The target is a metazoan NlpC/P60 domain-containing protein.

Target sequence: MASQGKEEAPDRACRDQNEACAETPSLQDAFRIFREKKRRELRERKARDQGREVERDEATLERLRNKFLQTALSYCGVPYARRYHEPDSPTHHAPLFLDCCGLVRRVLRDMKEELGFTVGPWNQAYQFDTLPVALSGPEEMRPGDLVFVSGTYFNEQRKQQRHGMVHVEIWLGDGEKTVGARWQKGRVEIHESYQFVSKSYHSMQYHFRSIDTWLNGICRRLELIAEPLNVSFSPIIL

Starting minibinder: MSEYQKEMIEVLEQFLEEMPELNPSVDISELYDDLDEFIDILEELGLLTEEVDRETVRSMFMDVLYEMSSSDDDDDQ

Here is the predicted structure of the unmutated complex.
């Protein structure tokens, strides 16, 4: 059989074979492929989801807000621990323990049917990213709103939190009182103020966030354009 | 721990760092589906080994997920 085919193919085949011989795929190459696939899926999902917005009247929002806070208060006395208690977790059947972000996640899970979502398994730094409505201070806070704490660990070997966001508590609506799980207190309890002296971190700053978007069934971040999140988050700079 | 295991943990950390930005309300079963999709890519590229197989990657993922779901307070115990 005559093999007069493709004079150009040898160069391309050599290049393809050279790539296969010279560069083995890396774990980062695999993740890059995966990331591009998920970014494409996100764009498609956003195109589909514009019609599934939840609209709730004020009476419903007020009821859900009260339930959010009352559900959080129902966990007072639960011991503090760094635990993840999802149904598929090895610790699902262990005694209930909650850390600061775990309390918030647990309340959202308890209210899944009414809210129409759950927050994922990530900590307070990521929960913060799902609450875009900033409040200027305590006088604007309503029961159930969240106060987040940014800070710097005393232990310099500790990994920096996203946005420096080290803690979260739930506003009671009575003075400066909050409900939250503080390591130093050993349990979920009501605190006289959102302000405290930590043994873990210093340079604490407080960030007040409305939960209205969660009460409306919205728990998502702004889509990342690679540039904006590489810049310091403006509220944290404050 | 081998150097490859350390590299795998680092990429799983990156996986979990970046996934909240795409859909922070994803439930845990959807997250496991995403992990299996990533492991399928690892397998297609020949990046799984006898030491670091699919089940080991899942176990490493659960350890990283545990660390990222916690508040990271001074609970050293």
């Amino acid at each position: 059989m005559a093999s007069q085919g493709k004079e150009e193919a040898p160069d391309r085949a050599c290049r393809d074979q050279n790539e296969a011989c010279a560069e083995t795929p890396s774990l980062q190459d695999a993740f890059r492929i995966f990331r591009e696939k998920k970014r494409r899926e996100l764009r498609e999902r956003k195109a589909r989801d514009q019609g599934r917005e939840v609209e709730r009247d004020e009476a419903t929002l007020e009821r859900l807000r009260n339930k959010f806070l009352q559900t959080a208060l129902s966990y007072c006395g639960v011991p503090y621990a760094r635990r993840y208690h999802e149904p598929d977790s090895p610790t699902h059947h262990a005694p209930l323990f909650l850390d600061c972000c775990g309390l918030v996640r647990r309340v959202l899970r308890d209210m899944k049917e009414e809210l129409g979502f759950t927050v994922g398994p990530w900590n307070q730094a990521y929960q913060f990213d799902t609450l875009p409505v900033a409040l200027s201070g305590p006088e604007e806070m309503r029961p159930g709103d969240l106060v987040f704490v940014s800070g710097t660990y005393f232990n310099e070997q500790r990994k920096q939190q996203r946005h420096g966001m080290v803690h979260v508590e739930i506003w009671l609506g009575d003075g400066e009182k909050t409900v939250g799980a503080r390591w130093q207190k050993g349990r979920v309890e009501i605190h006289e103020s959102y302000q405290f002296v930590s043994k873990s971190y210093h340079s604490m700053q407080y960030h007040f966030r409305s939960i209205d978007t969660w009460l409306n069934g919205i728990c998502r971040r702004l889509e990342l354009i690679a540039e904006p999140l590489n810049v310091s988050f403006s509220p944290i700079i404050l | 721990m081998s150097e490859y295991q350390k590299e795998m943990i680092e990429v799983l950390e990156q996986f979990l760092e970046e996934m909240p930005e795409l859909n922070p309300s994803v439930d845990i079963s959807e997250l496991y589906d995403d992990l299996d999709e990533f492991i399928d890519i690892l397998e297609e590229l020949g990046l799984l080994t006898e030491e670091v197989d699919r089940e080991t990657v899942r176990s490493m993922f659960m350890d990283v997920l545990y660390e990222m779901s916690s508040s990271d307070d001074d609970d050293d115990q």

All structures and outcomes here are computational predictions, and none has been confirmed by experiment.

## Mutant 1: Three scattered sites

Q: The starting binder is the first template. Its Q14 touches target Q28 and F31, its V26 target W122, and its D73 target R158. What does Q14M/V26M/D73G do?

A: Computed binding holds level, so the template stays. M14 loses a hydrogen bond to target Q28, while the M26 and G73 backbones gain bonds to target G120 and Y80, respectively. These effects may cancel.

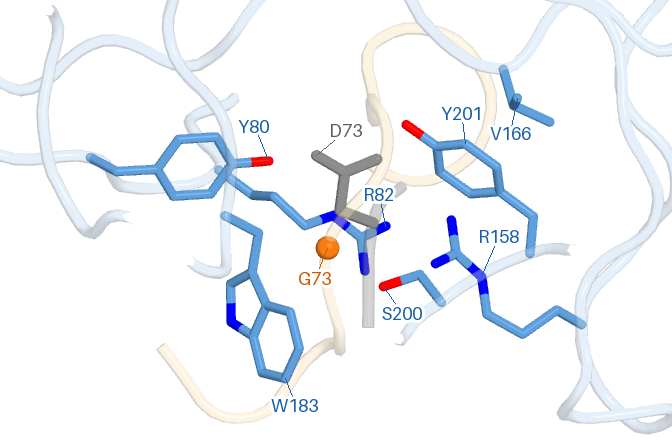
D73G near target Y80 and R158, with the old side chain gray, the new residue orange and target residues blue. The close-ups each come from a single predicted structure, whose polar contacts are dashed; the text goes by what most predictions agree on, which may be fewer bonds.

## Mutant 2: The end of helix 3

Q: Binder V26 touches target W122, as does binder M68, while binder E67 has no lasting partner. How does V26M/E67R/M68F fare?

A: It comes out ahead in the prediction and becomes the template. M26 makes a backbone bond to target G120, F68 rests against target W122, and R67 approaches target K159 despite their shared positive charge. Aromatic packing may help, but no mutation can be credited alone.

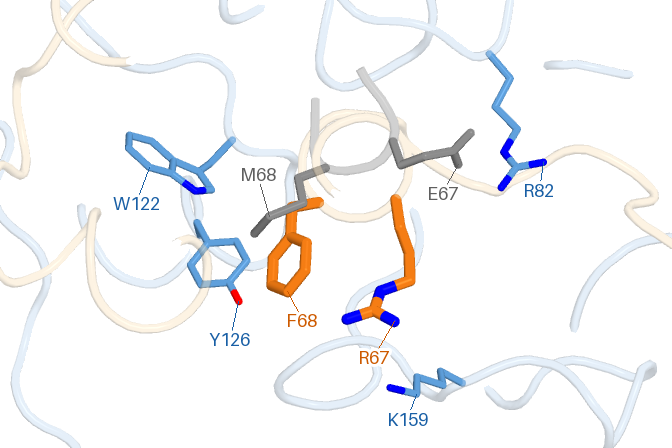
M68F and E67R beside target W122, Y126 and K159.

## Mutant 3: One hydroxyl

Q: Binder F68 touches target W122 and bonds to target N123, backbone to backbone. Does F68Y matter?

A: Computed binding goes down. Both contacts survive, so they don't explain the loss. The added hydroxyl may be awkward to accommodate here.

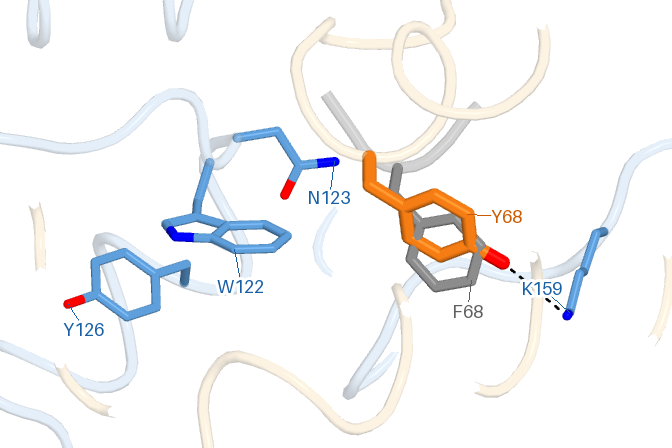
F68Y next to target W122, N123 and Y126.

## Mutant 4: An acid in helix 3

Q: Binder M62 only grazes target Y84. What happens with M62E?

A: The prediction hardly moves, and M62 stays. The glutamate finds no regular partner, suggesting a peripheral position.

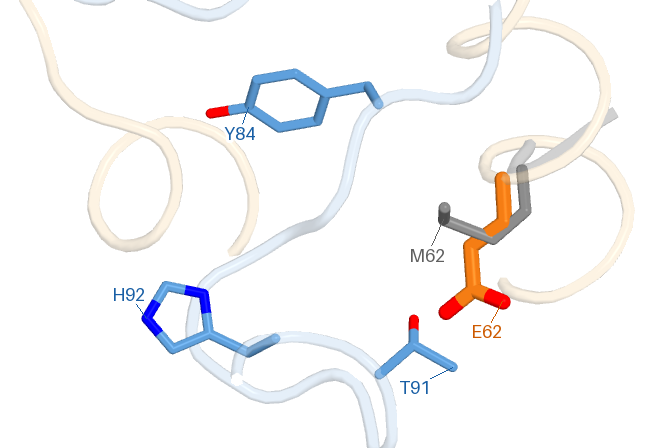
M62E near target Y84, T91 and H92.

## Mutant 5: Helices 2 and 3

Q: Binder Y32 and L65 contact target Y84, and binder I41 sits against target A30, I33 and F34. What about Y32W/I41M/L65E?

A: The predicted loss is large. W32 gives up a hydrogen bond to target Y84 and meets target P90 and T91. M41 loses target A30, and E65 makes only glancing contacts. Any of these could contribute.

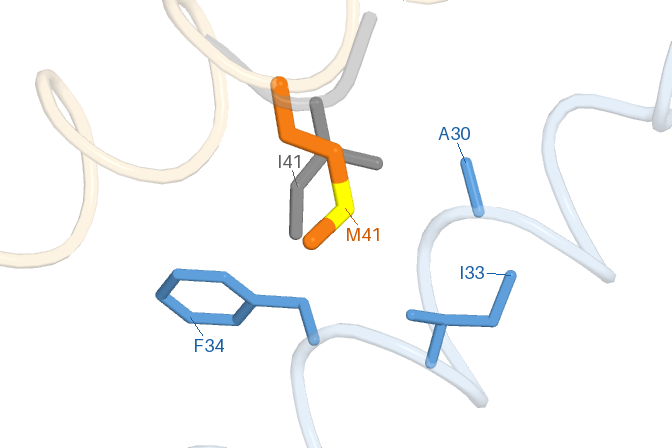
I41M against target A30, I33 and F34.

## Mutant 6: Polar side chains in helix 3

Q: Binder L65 leans on target Y84, and binder F68 on target W122. How does L65E/F68N compare?

A: It comes out behind in the prediction. E65 gains a salt bridge to target R83, but N68 loses the contact with target W122 and the backbone bond to target N123. Removing the ring may cost more than the charge pair returns.

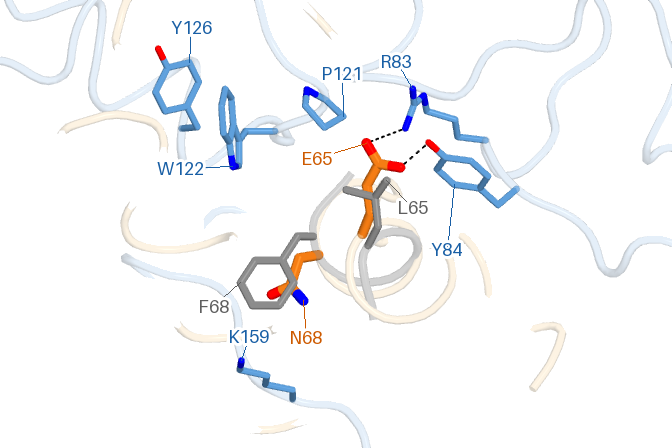
L65E and F68N among target R83, Y84 and W122.

## Mutant 7: A proline in helix 1

Q: Binder P20 lies against target W122, Y126 and R221. What does P20A change?

A: Computed binding goes up, making this the template. A20 still reaches both target aromatics, though not target R221. Alanine probably suits the helix better than proline while staying compact enough to fit.

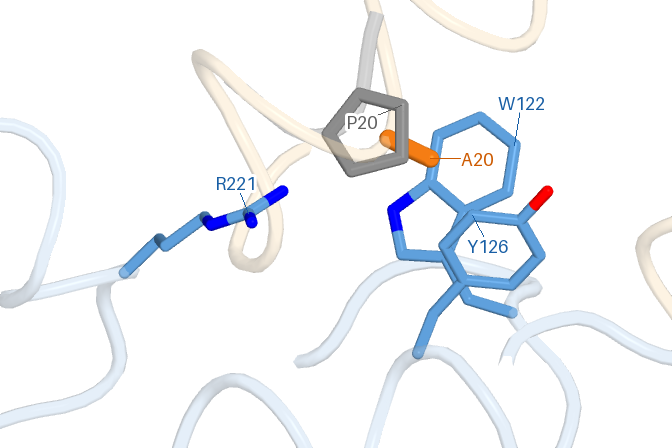
P20A beside target W122, Y126 and R221.

## Mutant 8: Near both ends

Q: Binder V11 touches target L27, and binder D75 touches target W183. What is the effect of V11L/D75T?

A: Predicted binding is about the same, and neither mutation is kept. L11 additionally reaches target Q28 and F31, while T75 stays on target W183. Extra contacts need not bring a gain.

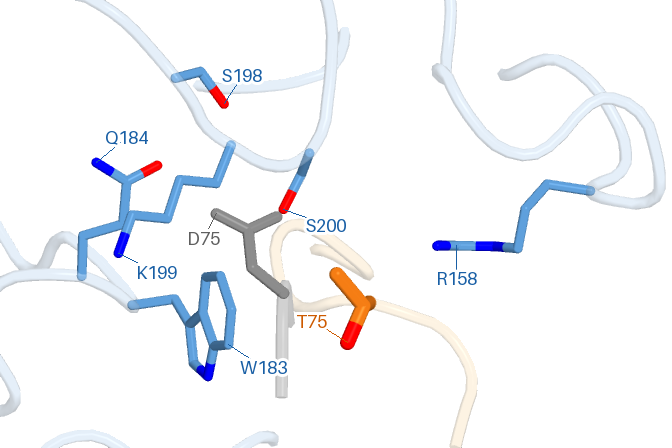
D75T near target R158, W183 and S200.

## Mutant 9: Larger side chains

Q: Binder A20 meets target W122 and Y126, binder R67 bonds to target N123, and binder D74 contacts target R158 and W183. How does A20I/R67W/D74Y do?

A: It is expected to reduce affinity sharply. I20 and Y74 keep those partners, but W67 only brushes target N123. Binder M19 and M26 also lose target W122, so the added bulk may disturb packing there.

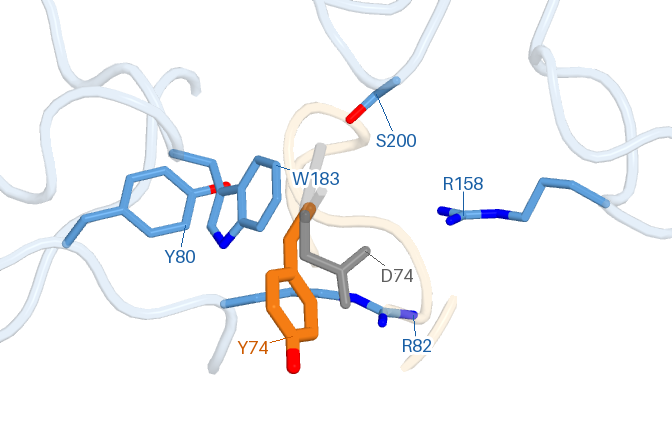
D74Y among target R82, R158 and W183.

## Mutant 10: Two leucines

Q: Binder L16 and L31 both rest on target W122. What follows from L16Y/L31R?

A: Computed binding drops steeply. Y16 reaches target W122 and Y126, but R31 scarcely meets the tryptophan, and binder M19 loses it. A charge probably fits this hydrophobic cluster poorly, though the larger tyrosine may also interfere.

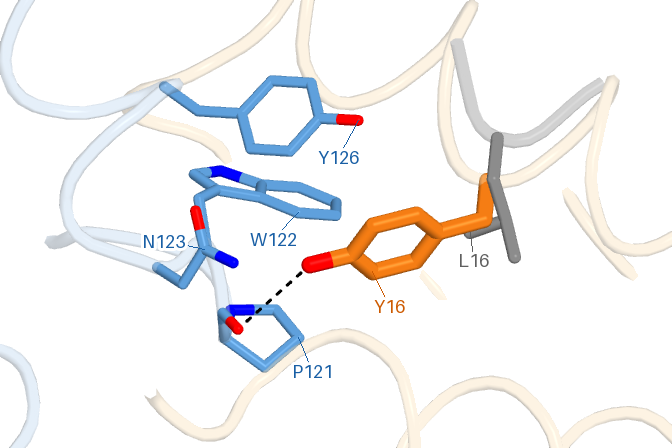
L16Y beside target W122 and Y126.

## Mutant 11: Removing two acids

Q: Binder E21 forms salt bridges with target R162 and R221, and binder D73 contacts target H167 and Y201. What does E21F/D73G bring?

A: It brings a predicted gain and becomes the template. F21 lies against target R221, E223 and L224, and the G73 backbone bonds to target R158. The ring may suit the nonpolar parts of those side chains. D73G also appeared in the neutral mutant 1, which points toward E21F without isolating it.

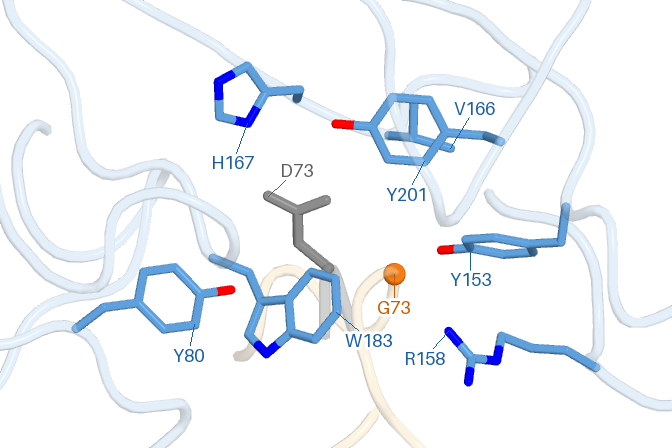
D73G near target R158, H167 and Y201.

## Mutant 12: Swapping rings and leucines

Q: Binder F15 touches target F34, binder L22 meets target K38, R39 and L42, and binder S29 has no regular partner. Where does F15L/L22Y/S29E land?

A: It ties in the prediction, leaving the template unchanged. L15 keeps target F34, Y22 contacts target F34, K38 and R45, and E29 stays unengaged. The new packing seems an even trade.

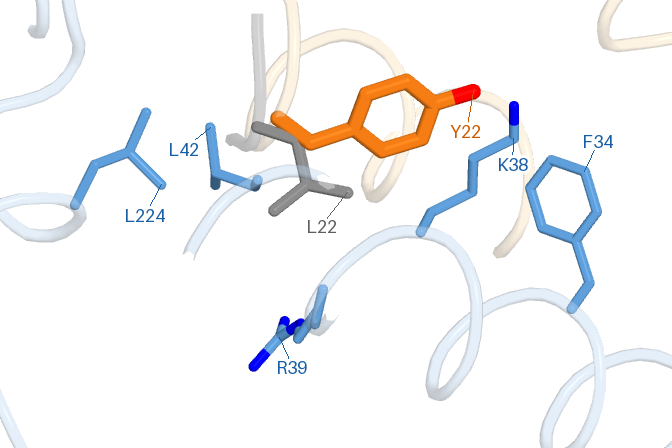
L22Y along target F34, K38, R39 and L42.

## Mutant 13: The end of helix 2

Q: Binder L45 sits against target P25 and A30. Does L45F make a difference?

A: Computed binding is essentially unchanged, so L45 remains. F45 adds target I33 while binder I41 loses it, perhaps just redistributing the packing.

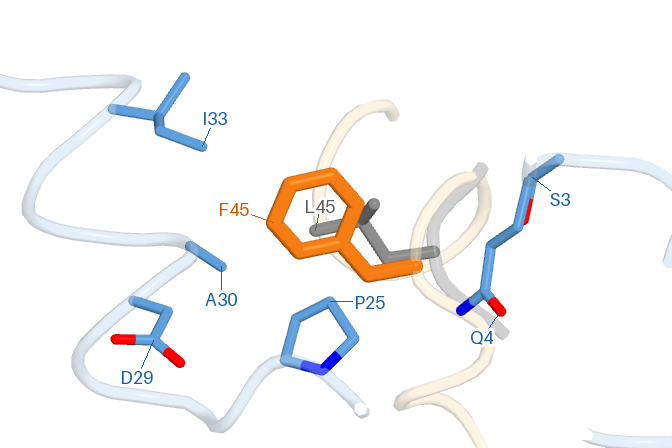
L45F beside target P25, A30 and I33.

## Mutant 14: Loop, helix and tail

Q: Binder P24 makes backbone bonds to target G120 and W122 and nestles against target T130 and C219 through R221. Binder L45 touches target P25 and A30, and binder G73 bonds to target R158. What about P24D/L45I/G73F?

A: It comes out far behind in the prediction. D24 trades that whole network for a salt bridge to target R45. I45 keeps its partners, and F73 switches to target K159. Losing the proline is a plausible cause, though it is not tested alone.

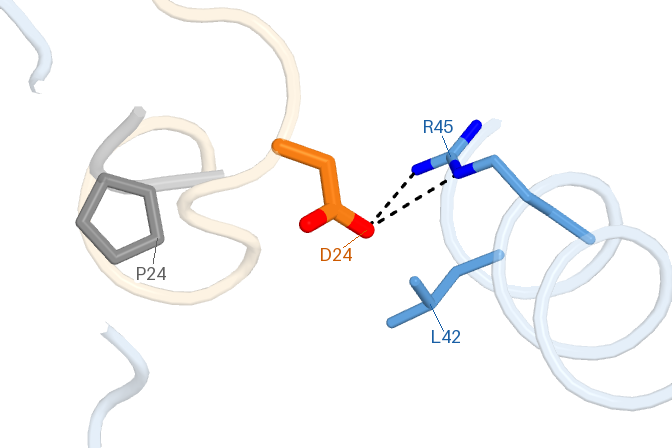
P24D near target L42 and R45, with the old binder overlaid on the new pose.

## Mutant 15: A tryptophan and two hydroxyls

Q: Binder E17 hydrogen-bonds to target Y126, binder D27 touches target T118, and binder L45 covers target P25 and A30. How does E17W/D27T/L45S fare?

A: The result is a predicted loss. W17 leaves target Y126 for R162, T27 only skims target T118, and S45 loses target A30. Both the missing bond and the thinner packing may matter.

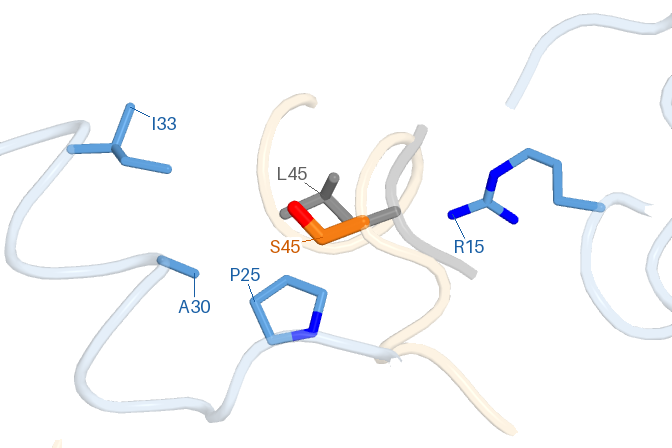
L45S near target P25, A30 and I33.

## Mutant 16: Helix 1 and the tail

Q: Binder A20 sits against target W122 and Y126, and binder D75 against target W183. What does A20K/D75Y do?

A: Computed binding falls a long way. The binder shifts on the target, K20 has no lasting contact, and Y75 only grazes target R158 and S200. As in mutant 9, position 20 may lack room for a larger residue.

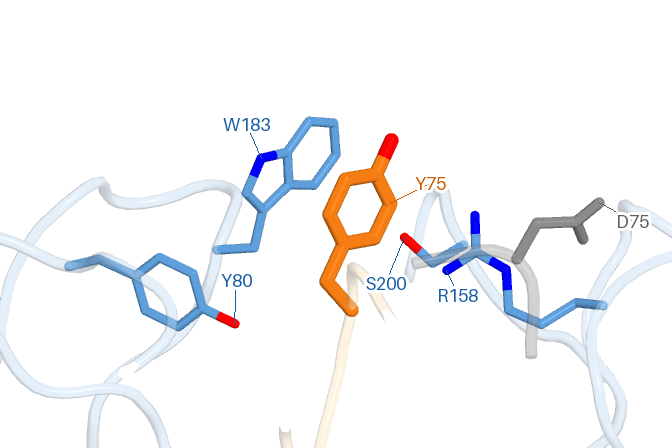
D75Y near target R158, W183 and S200, with the old binder overlaid on the new pose.

## What the predictions favor

The best design is mutant 11, which carries P20A/E21F/V26M/E67R/M68F/D73G and comes out far ahead of the start in the prediction.

Final sequence: MSEYQKEMIEVLEQFLEEMAFLNPSMDISELYDDLDEFIDILEELGLLTEEVDRETVRSMFMDVLYRFSSSDGDDDQ

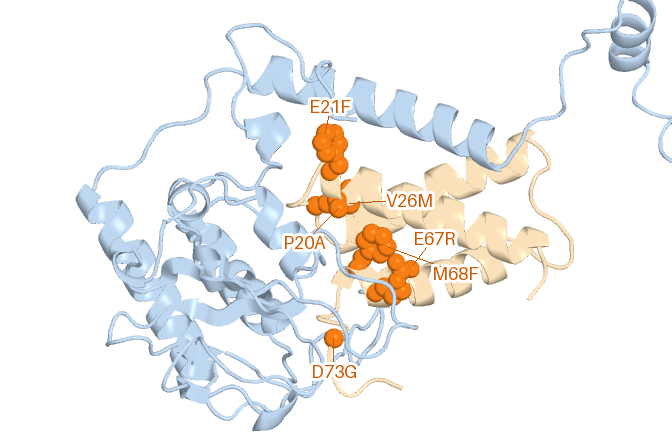
The final complex, with the target pale blue, the binder pale orange and side chains that differ from the start as orange spheres.

The predictions favor hydrophobic cover for target W122 and Y126, supplied by binder L16, M19, A20, L31 and F68. Position 20 does best with a small alanine, and position 68 prefers phenylalanine to tyrosine. Nearby, a ring at binder position 21 appears to suit target R221 and L224.

A second nonpolar face, including binder V11, F15, F38, I41 and L45, covers the target helix from L27 to F34. Leucine or phenylalanine seems acceptable at binder positions 15 and 45. Hydrogen bonds complete the modelled interface: binder E17 to target Y126, the binder P24 backbone to target G120, and the tail's S71 and G73 to target D99 and R158, respectively.

The changes to avoid, inferred mostly from combined mutations, are bulk at binder position 20, charged or polar side chains at 31 and 68, glutamate at 65, and trading the proline at 24 for a salt bridge.